# Editing a nanobody against an Acetobacter LuxR-type protein

The target is an Acetobacter protein containing a LuxR-type helix-turn-helix domain, a fold generally associated with DNA binding. Its site was largely helical, a patch of hydrophobic side chains bordered by charged and polar ones.

Target sequence: MTPSVRFPRQAKISCLLTEGLSIKEAALKMGISEGTARQMVKEIFARLEINSQNKLISFVKSVNFIC

The binder was a 126-residue nanobody, numbered here sequentially rather than by an antibody scheme.

Starting sequence: QVQLQESGGGLVQAGGSLRLSCAASERTVILAMMGWFRQGPGKEREFAAAIKLASGTTYYADSVKGRFTISRDNDKNTVYLQMNSLKPDDTAVYYCAASTAALSPDGLTEENFEYWGQGTQVTVSS

Structure prediction before any mutation:
């Protein structure tokens, strides 16, 4: 999956988690496996240098245009 | 596509101040870092300042340390460059840039920033 497809999907899963969905629920809504979704979240953490889902949610809430 | 729009450039006397703004719009991806590069007359574009969007950690080129401050708006997708004690050597086109990864200081180079604004001219008169 290229950066042009991978990164928009990372933004989508981040918005779903911010809305309160679990990773499993977000994966289902996106039509991907839970394993793929968890790998996406790990990659987001590495890109942003954060270490928790709560920090991701706080970041997404502070950047109003991602969602 | 992510679009970056600079504003706040202009003409200022040496010793003066300017504040540049860069707004990121049409975001389809998570941005991890934003910053400013500048290109003076007859020179290559060079790094000036950057901020990690999640942590707020800032980095500066030696030539601007103590005079420039980069910051972000917590409620908006905007970063600012406050430029104080301006010198004629600061005359340049200032470009906003963004990266999808939080870069280490060694990686604050043009090739690691995927998104670029059109640039805004800053001219410092003596």
């Amino acid at each position: 999956m290229t950066p042009s497809v991978r990164f928009p999907r990372q933004a989508k899963i981040s918005c779903l988690l911010t809305e309160g969905l679990s990773i499993k629920e977000a994966a289902l809504k996106m039509g991907i496996s839970e394993g793929t979704a968890r790998q996406m979240v790990k990659e987001i953490f590495a890109r942003l240098e954060i270490n928790s889902q709560n920090k991701l949610i706080s970041f997404v809430k502070s950047v109003n245009f991602i969602c | 596509q992510v679009q970056l729009q600079e504003s706040g450039g202009g003409l200022v006397q040496a010793g003066g101040s300017l504040r540049l703004s860069c707004a990121a719009s049409e975001r389809t991806v998570i941005l991890a870092m934003m910053g400013w590069f500048r290109q003076g007359p007859g020179k290559e574009r060079e790094f000036a300042a950057a901020i990690k969007l999640a942590s707020g950690t800032t980095y500066y080129a030696d030539s601007v340390k103590g005079r420039f401050t980069i910051s972000r708006d917590n409620d908006k997708n905007t970063v600012y460059l406050q430029m104080n004690s301006l010198k004629p050597d600061d005359t340049a086109v200032y470009y906003c840039a963004a990266s999808t990864a939080a870069l280490s200081p060694d990686g604050l180079t043009e090739e690691n920033f995927e998104y670029w604004g059109q640039g805004t001219q800053v001219t410092v008169s003596s």

All structures and binding effects below were computed, and none was measured. Each mutant was made from, and compared with, the best design so far, called the working design.

At the start, the binder's CDR1 loop lay across the hydrophobic patch. CDR2 reached the target's Phe59 and Glu49, while CDR3 met its Phe7, Arg47 and Glu49.

## Thr28Trp, Val29Ile and Thr100Glu

The computed result for Thr28Trp, Val29Ile and Thr100Glu was weaker binding. The binder's Val29 and Thr100 had both rested against the target's Phe7, which Thr28 only grazed. The mutant could not be placed reliably. A charge beside that aromatic ring may have been costly, as may the added bulk in CDR1.

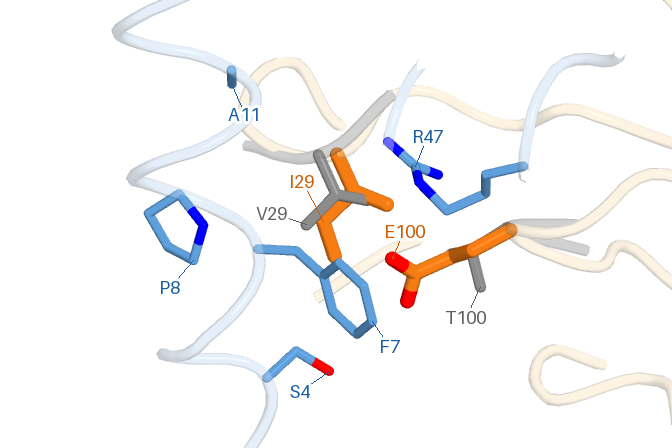
Thr100Glu and Val29Ile near the target's Phe7, Pro8 and Arg47, with old side chains gray, new ones orange and target residues blue. Throughout, dashed lines are the polar contacts of just the one model drawn; some don't hold up in repeat predictions, and the text doesn't count them.

## Ile30Val and Leu31Phe

If the binder took on Ile30Val and Leu31Phe, its engagement was expected to be severely impaired. Ile30 had nestled among the target's Ala11, Leu48, Phe59 and Ile66, while Leu31 was peripheral. No dependable binding geometry emerged. Valine, a carbon shorter than isoleucine, may have underfilled the patch, although the new ring could also have interfered.

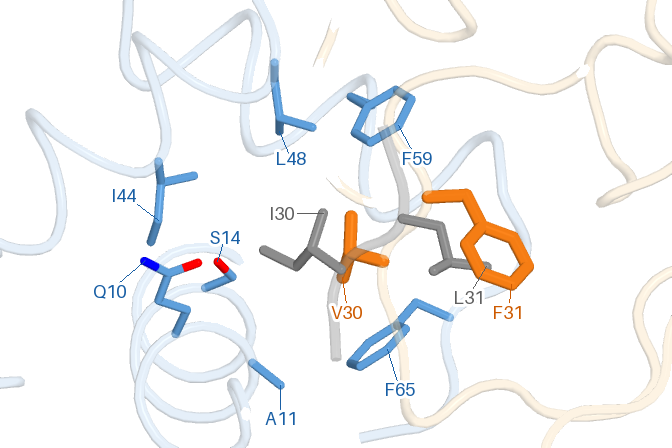
Ile30Val and Leu31Phe beside the target's Ala11, Leu48 and Phe59.

## Ile30Val and Ala101Phe

The Ile30Val and Ala101Phe mutant was predicted to bind less avidly than the working design. Ala101 had only brushed the target's Arg47, and the mutant's placement was again uncertain. Meeting Ile30Val in another setback strengthened the suspicion that its lost carbon mattered, without clearing the bulky phenylalanine.

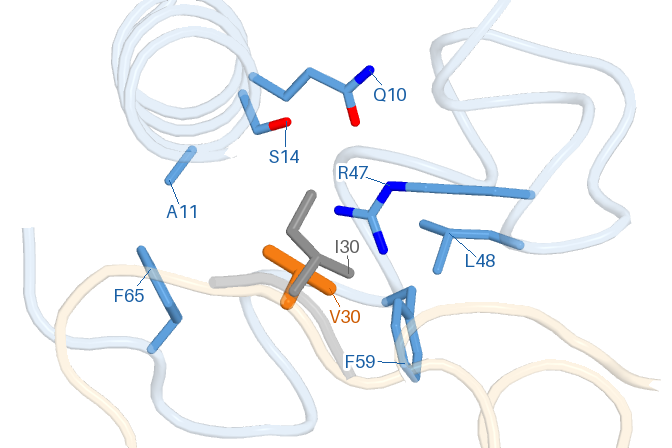
Ile30Val with the target's Ala11, Arg47, Leu48 and Phe59.

## Arg27Leu, Thr28Leu and Leu31Lys

The Arg27Leu, Thr28Leu and Leu31Lys changes hurt predicted binding badly. Arg27 had lain against the target's Phe65, and the other two positions made only glancing contact. With no reliable model of the complex, the cause stayed open, though lysine would have brought a charge near the target's nonpolar Leu48 and Phe59.

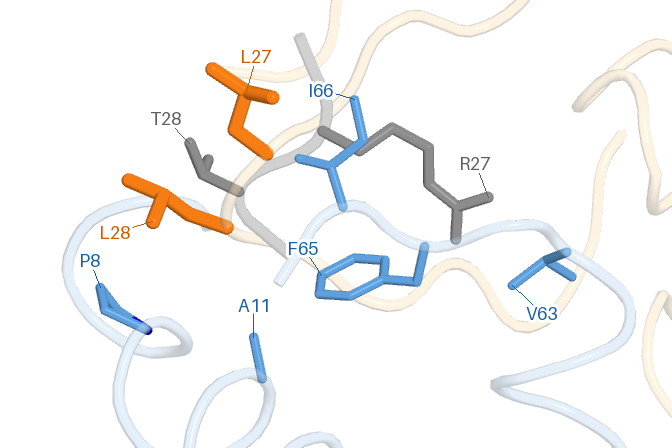
Arg27Leu and Thr28Leu near the target's Pro8, Ala11 and Phe65.

## Ile30Glu, Ala32Tyr and Leu53Phe

Carrying Ile30Glu, Ala32Tyr and Leu53Phe, the modelled complex appeared far less stable and had no well-defined arrangement. The original residues had covered the target's Leu48 and Phe59. Burying glutamate there would mean stripping water from a charge, and tyrosine may not have fitted where alanine had touched Leu48.

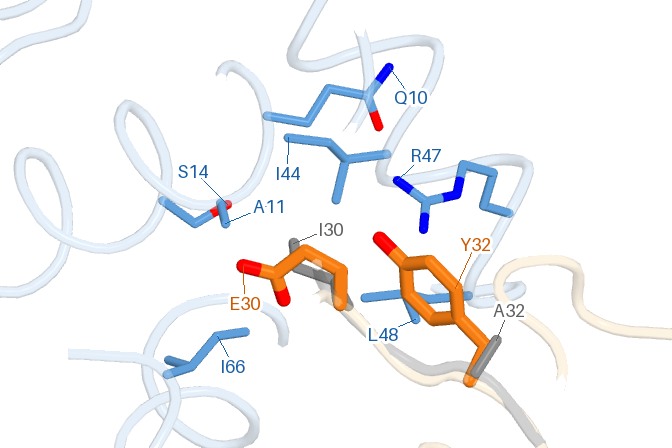
Ile30Glu and Ala32Tyr, laid onto the earlier design's pose, near the target's Ala11, Arg47 and Leu48.

## Ile30Gly and Lys52Tyr

Much weaker binding was computed for Ile30Gly and Lys52Tyr, and the binder found no convincing position. Glycine removed the side chain that had filled the hydrophobic patch, while tyrosine could not reproduce Lys52's salt bridge to the target's Glu49. Either loss could have contributed.

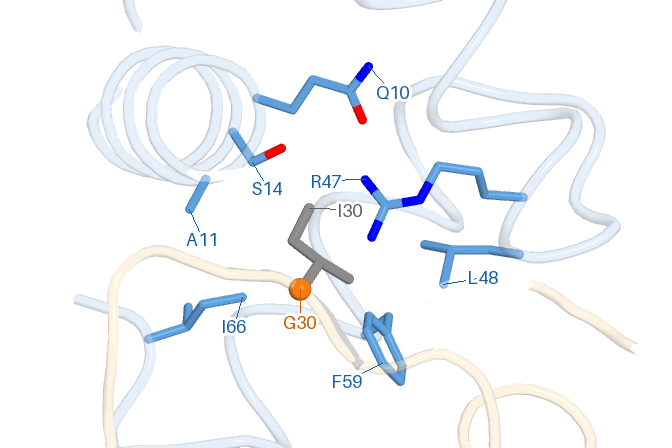
Ile30Gly, laid onto the earlier design's pose, facing the target's Ala11, Leu48 and Phe59.

## Thr100Val and Ala101Thr

With Thr100Val and Ala101Thr, engagement was predicted to be greatly enhanced. Val100 kept threonine's contact with the target's Phe7 and its backbone hydrogen bond to Arg47, which position 101 still only skimmed. Valine has threonine's shape with a methyl replacing the hydroxyl, which plausibly suited the aromatic ring better, though neither edit was tested alone.

Elsewhere, the binder's Arg27 and Asn77 gained hydrogen bonds to the backbone of the target's Val63, and its Lys52 now also lay against the target's Glu49. Both edits entered the working design.

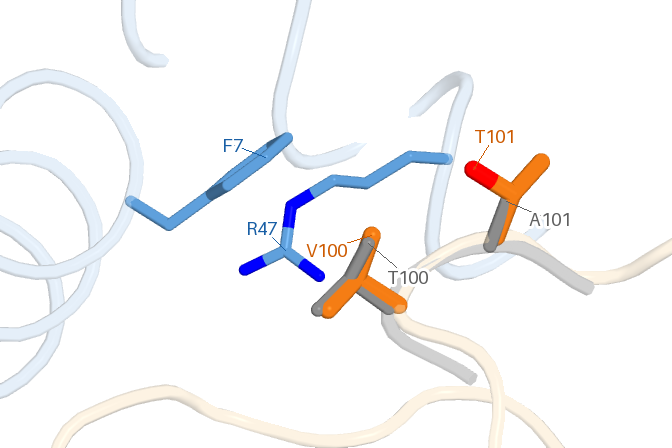
Thr100Val and Ala101Thr beside the target's Phe7 and Arg47.

## Thr58Ala, Gly107Gln and Glu111Ser

The Thr58Ala, Gly107Gln and Glu111Ser mutant was expected to bind more avidly than the working design. None of these positions touched the target steadily before or after, so contacts did not explain the gain. An indirect effect on loop shape was possible. All three edits were carried forward.

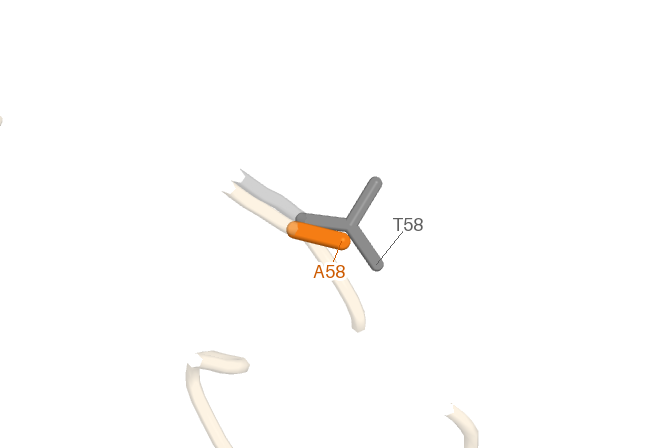
Thr58Ala, with no target residue close enough to be drawn.

## Thr28Gly and Thr101Ser

The Thr28Gly and Thr101Ser changes hurt predicted binding. Both positions stayed peripheral, but their neighbours' contacts changed. The binder's Glu26 picked up the target's Phe65, while Arg27 lost its hydrogen bond to the target's Val63, Asn74 left that same valine, and Val29 left the target's Pro8. A more flexible CDR1 may have been responsible.

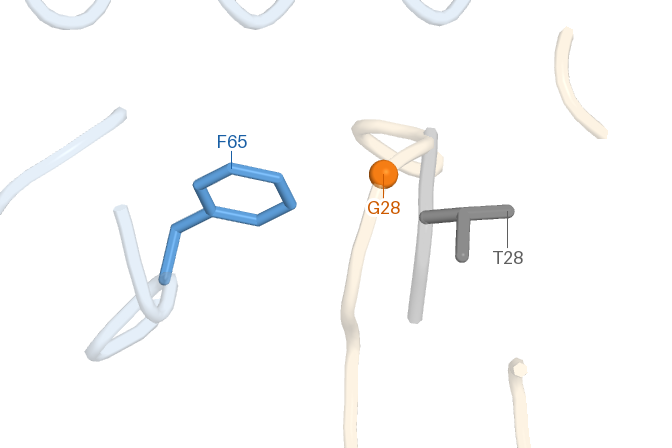
Thr28Gly near the target's Phe65.

## Arg27Thr and Ala102Ile

Carrying Arg27Thr and Ala102Ile, the modelled complex appeared less stable. Thr27 touched the target's Ile66, giving up arginine's contacts with Val63 and Phe65. Ile102 still met the target's Glu49 but lost the backbone-to-backbone hydrogen bond with Arg47, perhaps because its branched side chain displaced the loop.

The binder's framework also shifted. Among other changes, its Arg72 gained a hydrogen bond to the target's Ser62, while its Asp75 lost one to the target's Asn64.

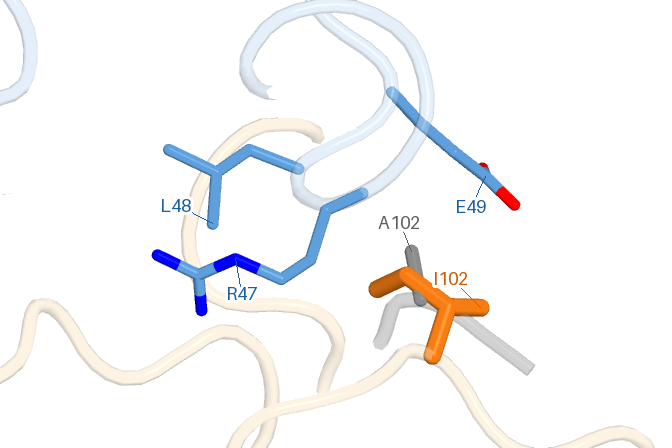
Ala102Ile beside the target's Arg47, Leu48 and Glu49.

## Ile30Thr, Ala54Gln and Ala102Leu

Computed binding for Ile30Thr, Ala54Gln and Ala102Leu was much weaker, with no trustworthy structure. Ile30 had by then been contacting the target's Ala11, Leu48, Phe59 and Phe65, and Ala54 its Ile50 and Phe59. Polar replacements probably suited both spots poorly, and leucine may have crowded the backbone pairing with the target's Arg47.

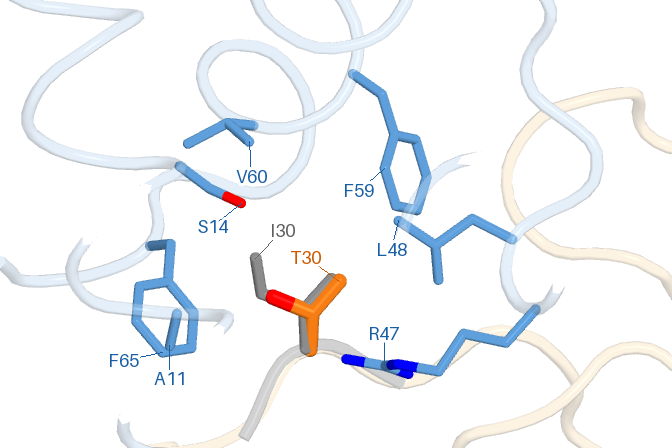
Ile30Thr, laid onto the earlier design's pose, among the target's Ala11, Leu48, Phe59 and Phe65.

## Arg27His and Thr101Val

If the binder took on Arg27His and Thr101Val, its engagement was expected to be impaired. His27 only grazed the target's Phe65 and Ile66 and made no hydrogen bond to Val63, suggesting that it lacked arginine's reach. The binder's Asp75 also lost a hydrogen bond to the target's Asn64. Position 101 remained marginal.

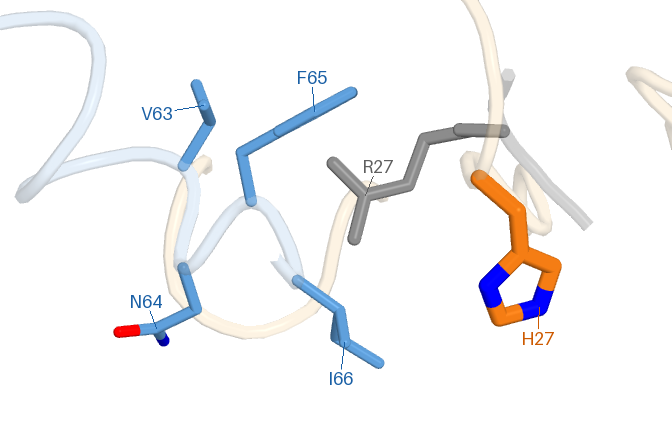
Arg27His near the target's Val63, Asn64, Phe65 and Ile66.

## Ala32Trp, Val100Glu and Ala102Lys

The Ala32Trp, Val100Glu and Ala102Lys mutant was predicted to bind far less avidly, and its position on the target was unresolved. Glutamate again replaced an uncharged partner of the target's Phe7, and large residues replaced alanines that had touched its Leu48 and Glu49. Any attraction between lysine and Glu49 apparently did not compensate.

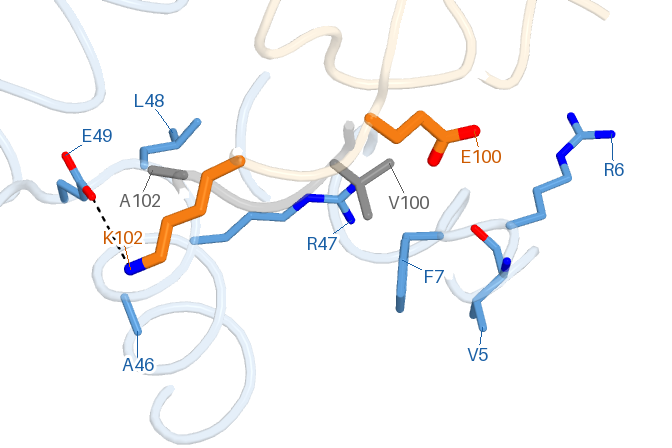
Val100Glu and Ala102Lys near the target's Phe7, Arg47 and Glu49.

## Arg27Ser, Ile30Gln and Thr101Asp

The Arg27Ser, Ile30Gln and Thr101Asp changes hurt predicted binding severely, leaving no credible arrangement to inspect. Serine was presumably too short to span the target's Val63 and Phe65, and glutamine brought a polar amide to the hydrophobic patch. Aspartate near the target's Arg47 did not rescue the combination.

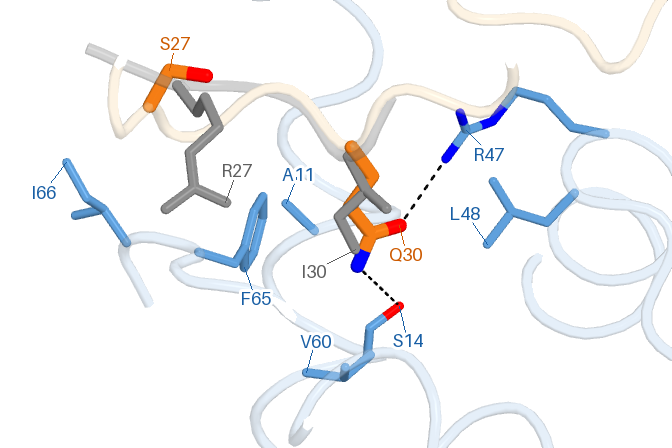
Ile30Gln and Arg27Ser with the target's Ala11, Leu48, Phe65 and Ile66.

## Thr28Arg and Asp106Ser

Carrying Thr28Arg and Asp106Ser, the modelled complex appeared less stable. Arg28 brushed the target's Ser4 instead of Pro8 and still only skimmed Ala11 and Phe65. Position 106 had no steady contact either way, and the binder's Asn74 gained one with the target's Ser62. These small differences did not explain the decline.

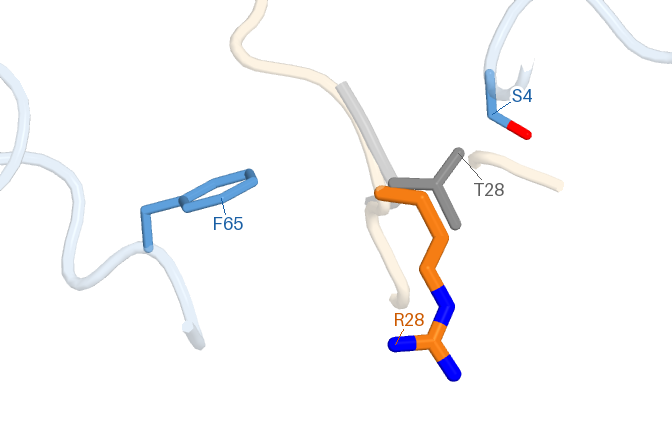
Thr28Arg near the target's Ser4 and Phe65.

## Val29Ala, Ile30Val and Ala32Val

Far weaker binding was computed for Val29Ala, Ile30Val and Ala32Val, and the mutant could not be positioned with confidence. The edits trimmed the side chains facing the target's Phe7, Pro8 and Phe59 while enlarging one beside its Leu48. All three remained nonpolar, suggesting that shape mattered here as well as hydrophobicity.

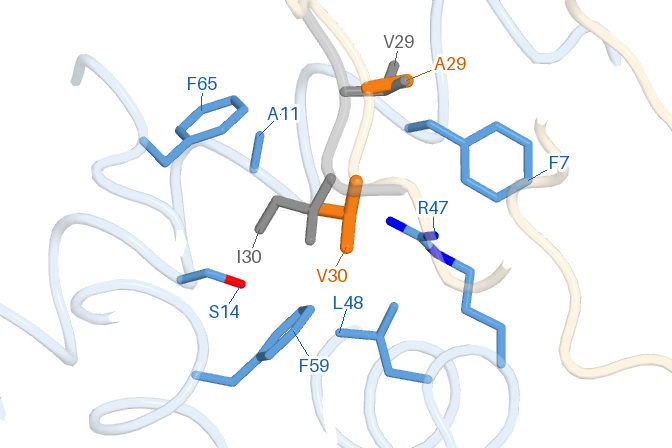
Ile30Val and Val29Ala, laid onto the earlier design's pose, near the target's Phe7, Leu48 and Phe59.

## Arg27Gln and Leu53Phe

With Arg27Gln and Leu53Phe, engagement was predicted to be impaired. Gln27 stayed against the target's Phe65 but lacked the hydrogen bond to Val63, and Phe53 kept leucine's contact with the target's Phe59. The binder's Ala54, Asn74 and Asp75 lost interactions with the target's Ile50, Val63 and Asn64, respectively. Covering Phe65 was apparently only part of arginine's role, though the new ring may have shared the blame.

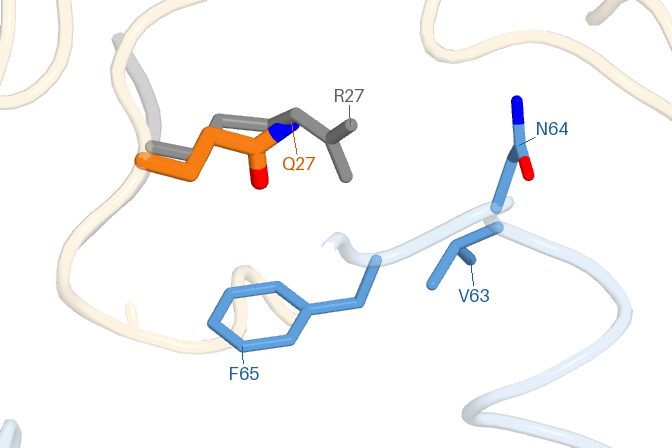
Arg27Gln beside the target's Val63, Asn64 and Phe65.

## Ala54Val and Thr109Val

The Ala54Val and Thr109Val mutant was predicted to bind more avidly than the working design. Val54 met the target's Ile50 and Phe59 as alanine had, probably offering them more nonpolar surface. Position 109 made no steady contact, though an indirect contribution could not be excluded. The binder's Ala32 lost its contact with the target's Leu48. Both edits were kept.

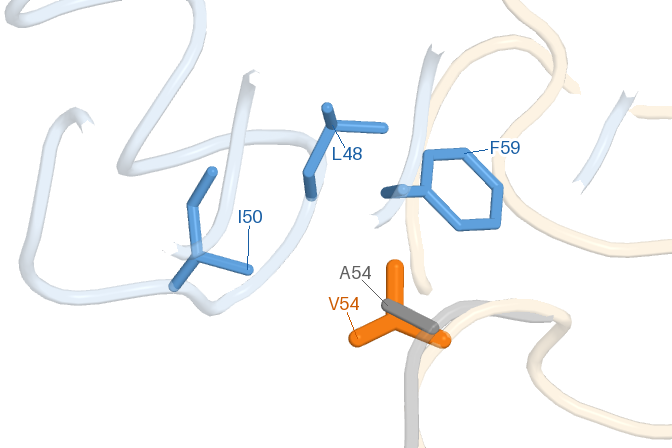
Ala54Val beside the target's Leu48, Ile50 and Phe59.

## The resulting design

The best design overall combined Ala54Val, Thr58Ala, Thr100Val, Ala101Thr, Gly107Gln, Thr109Val and Glu111Ser. It was predicted to bind far better than the starting nanobody, with a confidently modelled interface.

Final sequence: QVQLQESGGGLVQAGGSLRLSCAASERTVILAMMGWFRQGPGKEREFAAAIKLVSGTAYYADSVKGRFTISRDNDKNTVYLQMNSLKPDDTAVYYCAASVTALSPDQLVESNFEYWGQGTQVTVSS

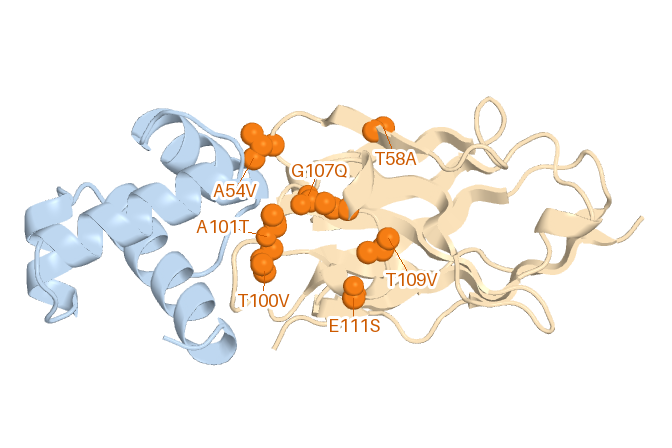
The final complex, with the target pale blue, the binder pale orange and side chains that differ from the start as orange spheres.

## What this target wants from a binder

The predictions favored closely fitted aliphatic side chains over the target's hydrophobic patch. The binder's Ile30 sat at the centre, against the target's Ala11, Leu48, Phe59 and Phe65, and every mutant replacing it lost a reliable fit. Around it, the binder's Val29 and Val100 covered the target's Phe7, while its Leu53 and Val54 covered the target's Phe59.

At the rim, the favored designs kept specific polar partners. The binder's long Arg27 lay against the target's Phe65 and hydrogen-bonded to the backbone of Val63 and Asn64, supported by the framework residues Asn74, Asp75 and Asn77. Lys52 supplied a positive charge for the target's Glu49. The binder's backbone at positions 30, 100 and 102 hydrogen-bonded to the target's Arg47, with alanine the preferred residue at 102.

The predictions argued against shrinking Ile30 or making it polar, shortening Arg27, placing glutamate at 100, and adding bulk at 32 or 102. Mutants replacing Thr28 also fared worse, despite its light contact. Because edits always came in groups, these preferences remain inferences, best supported where the same pattern recurred.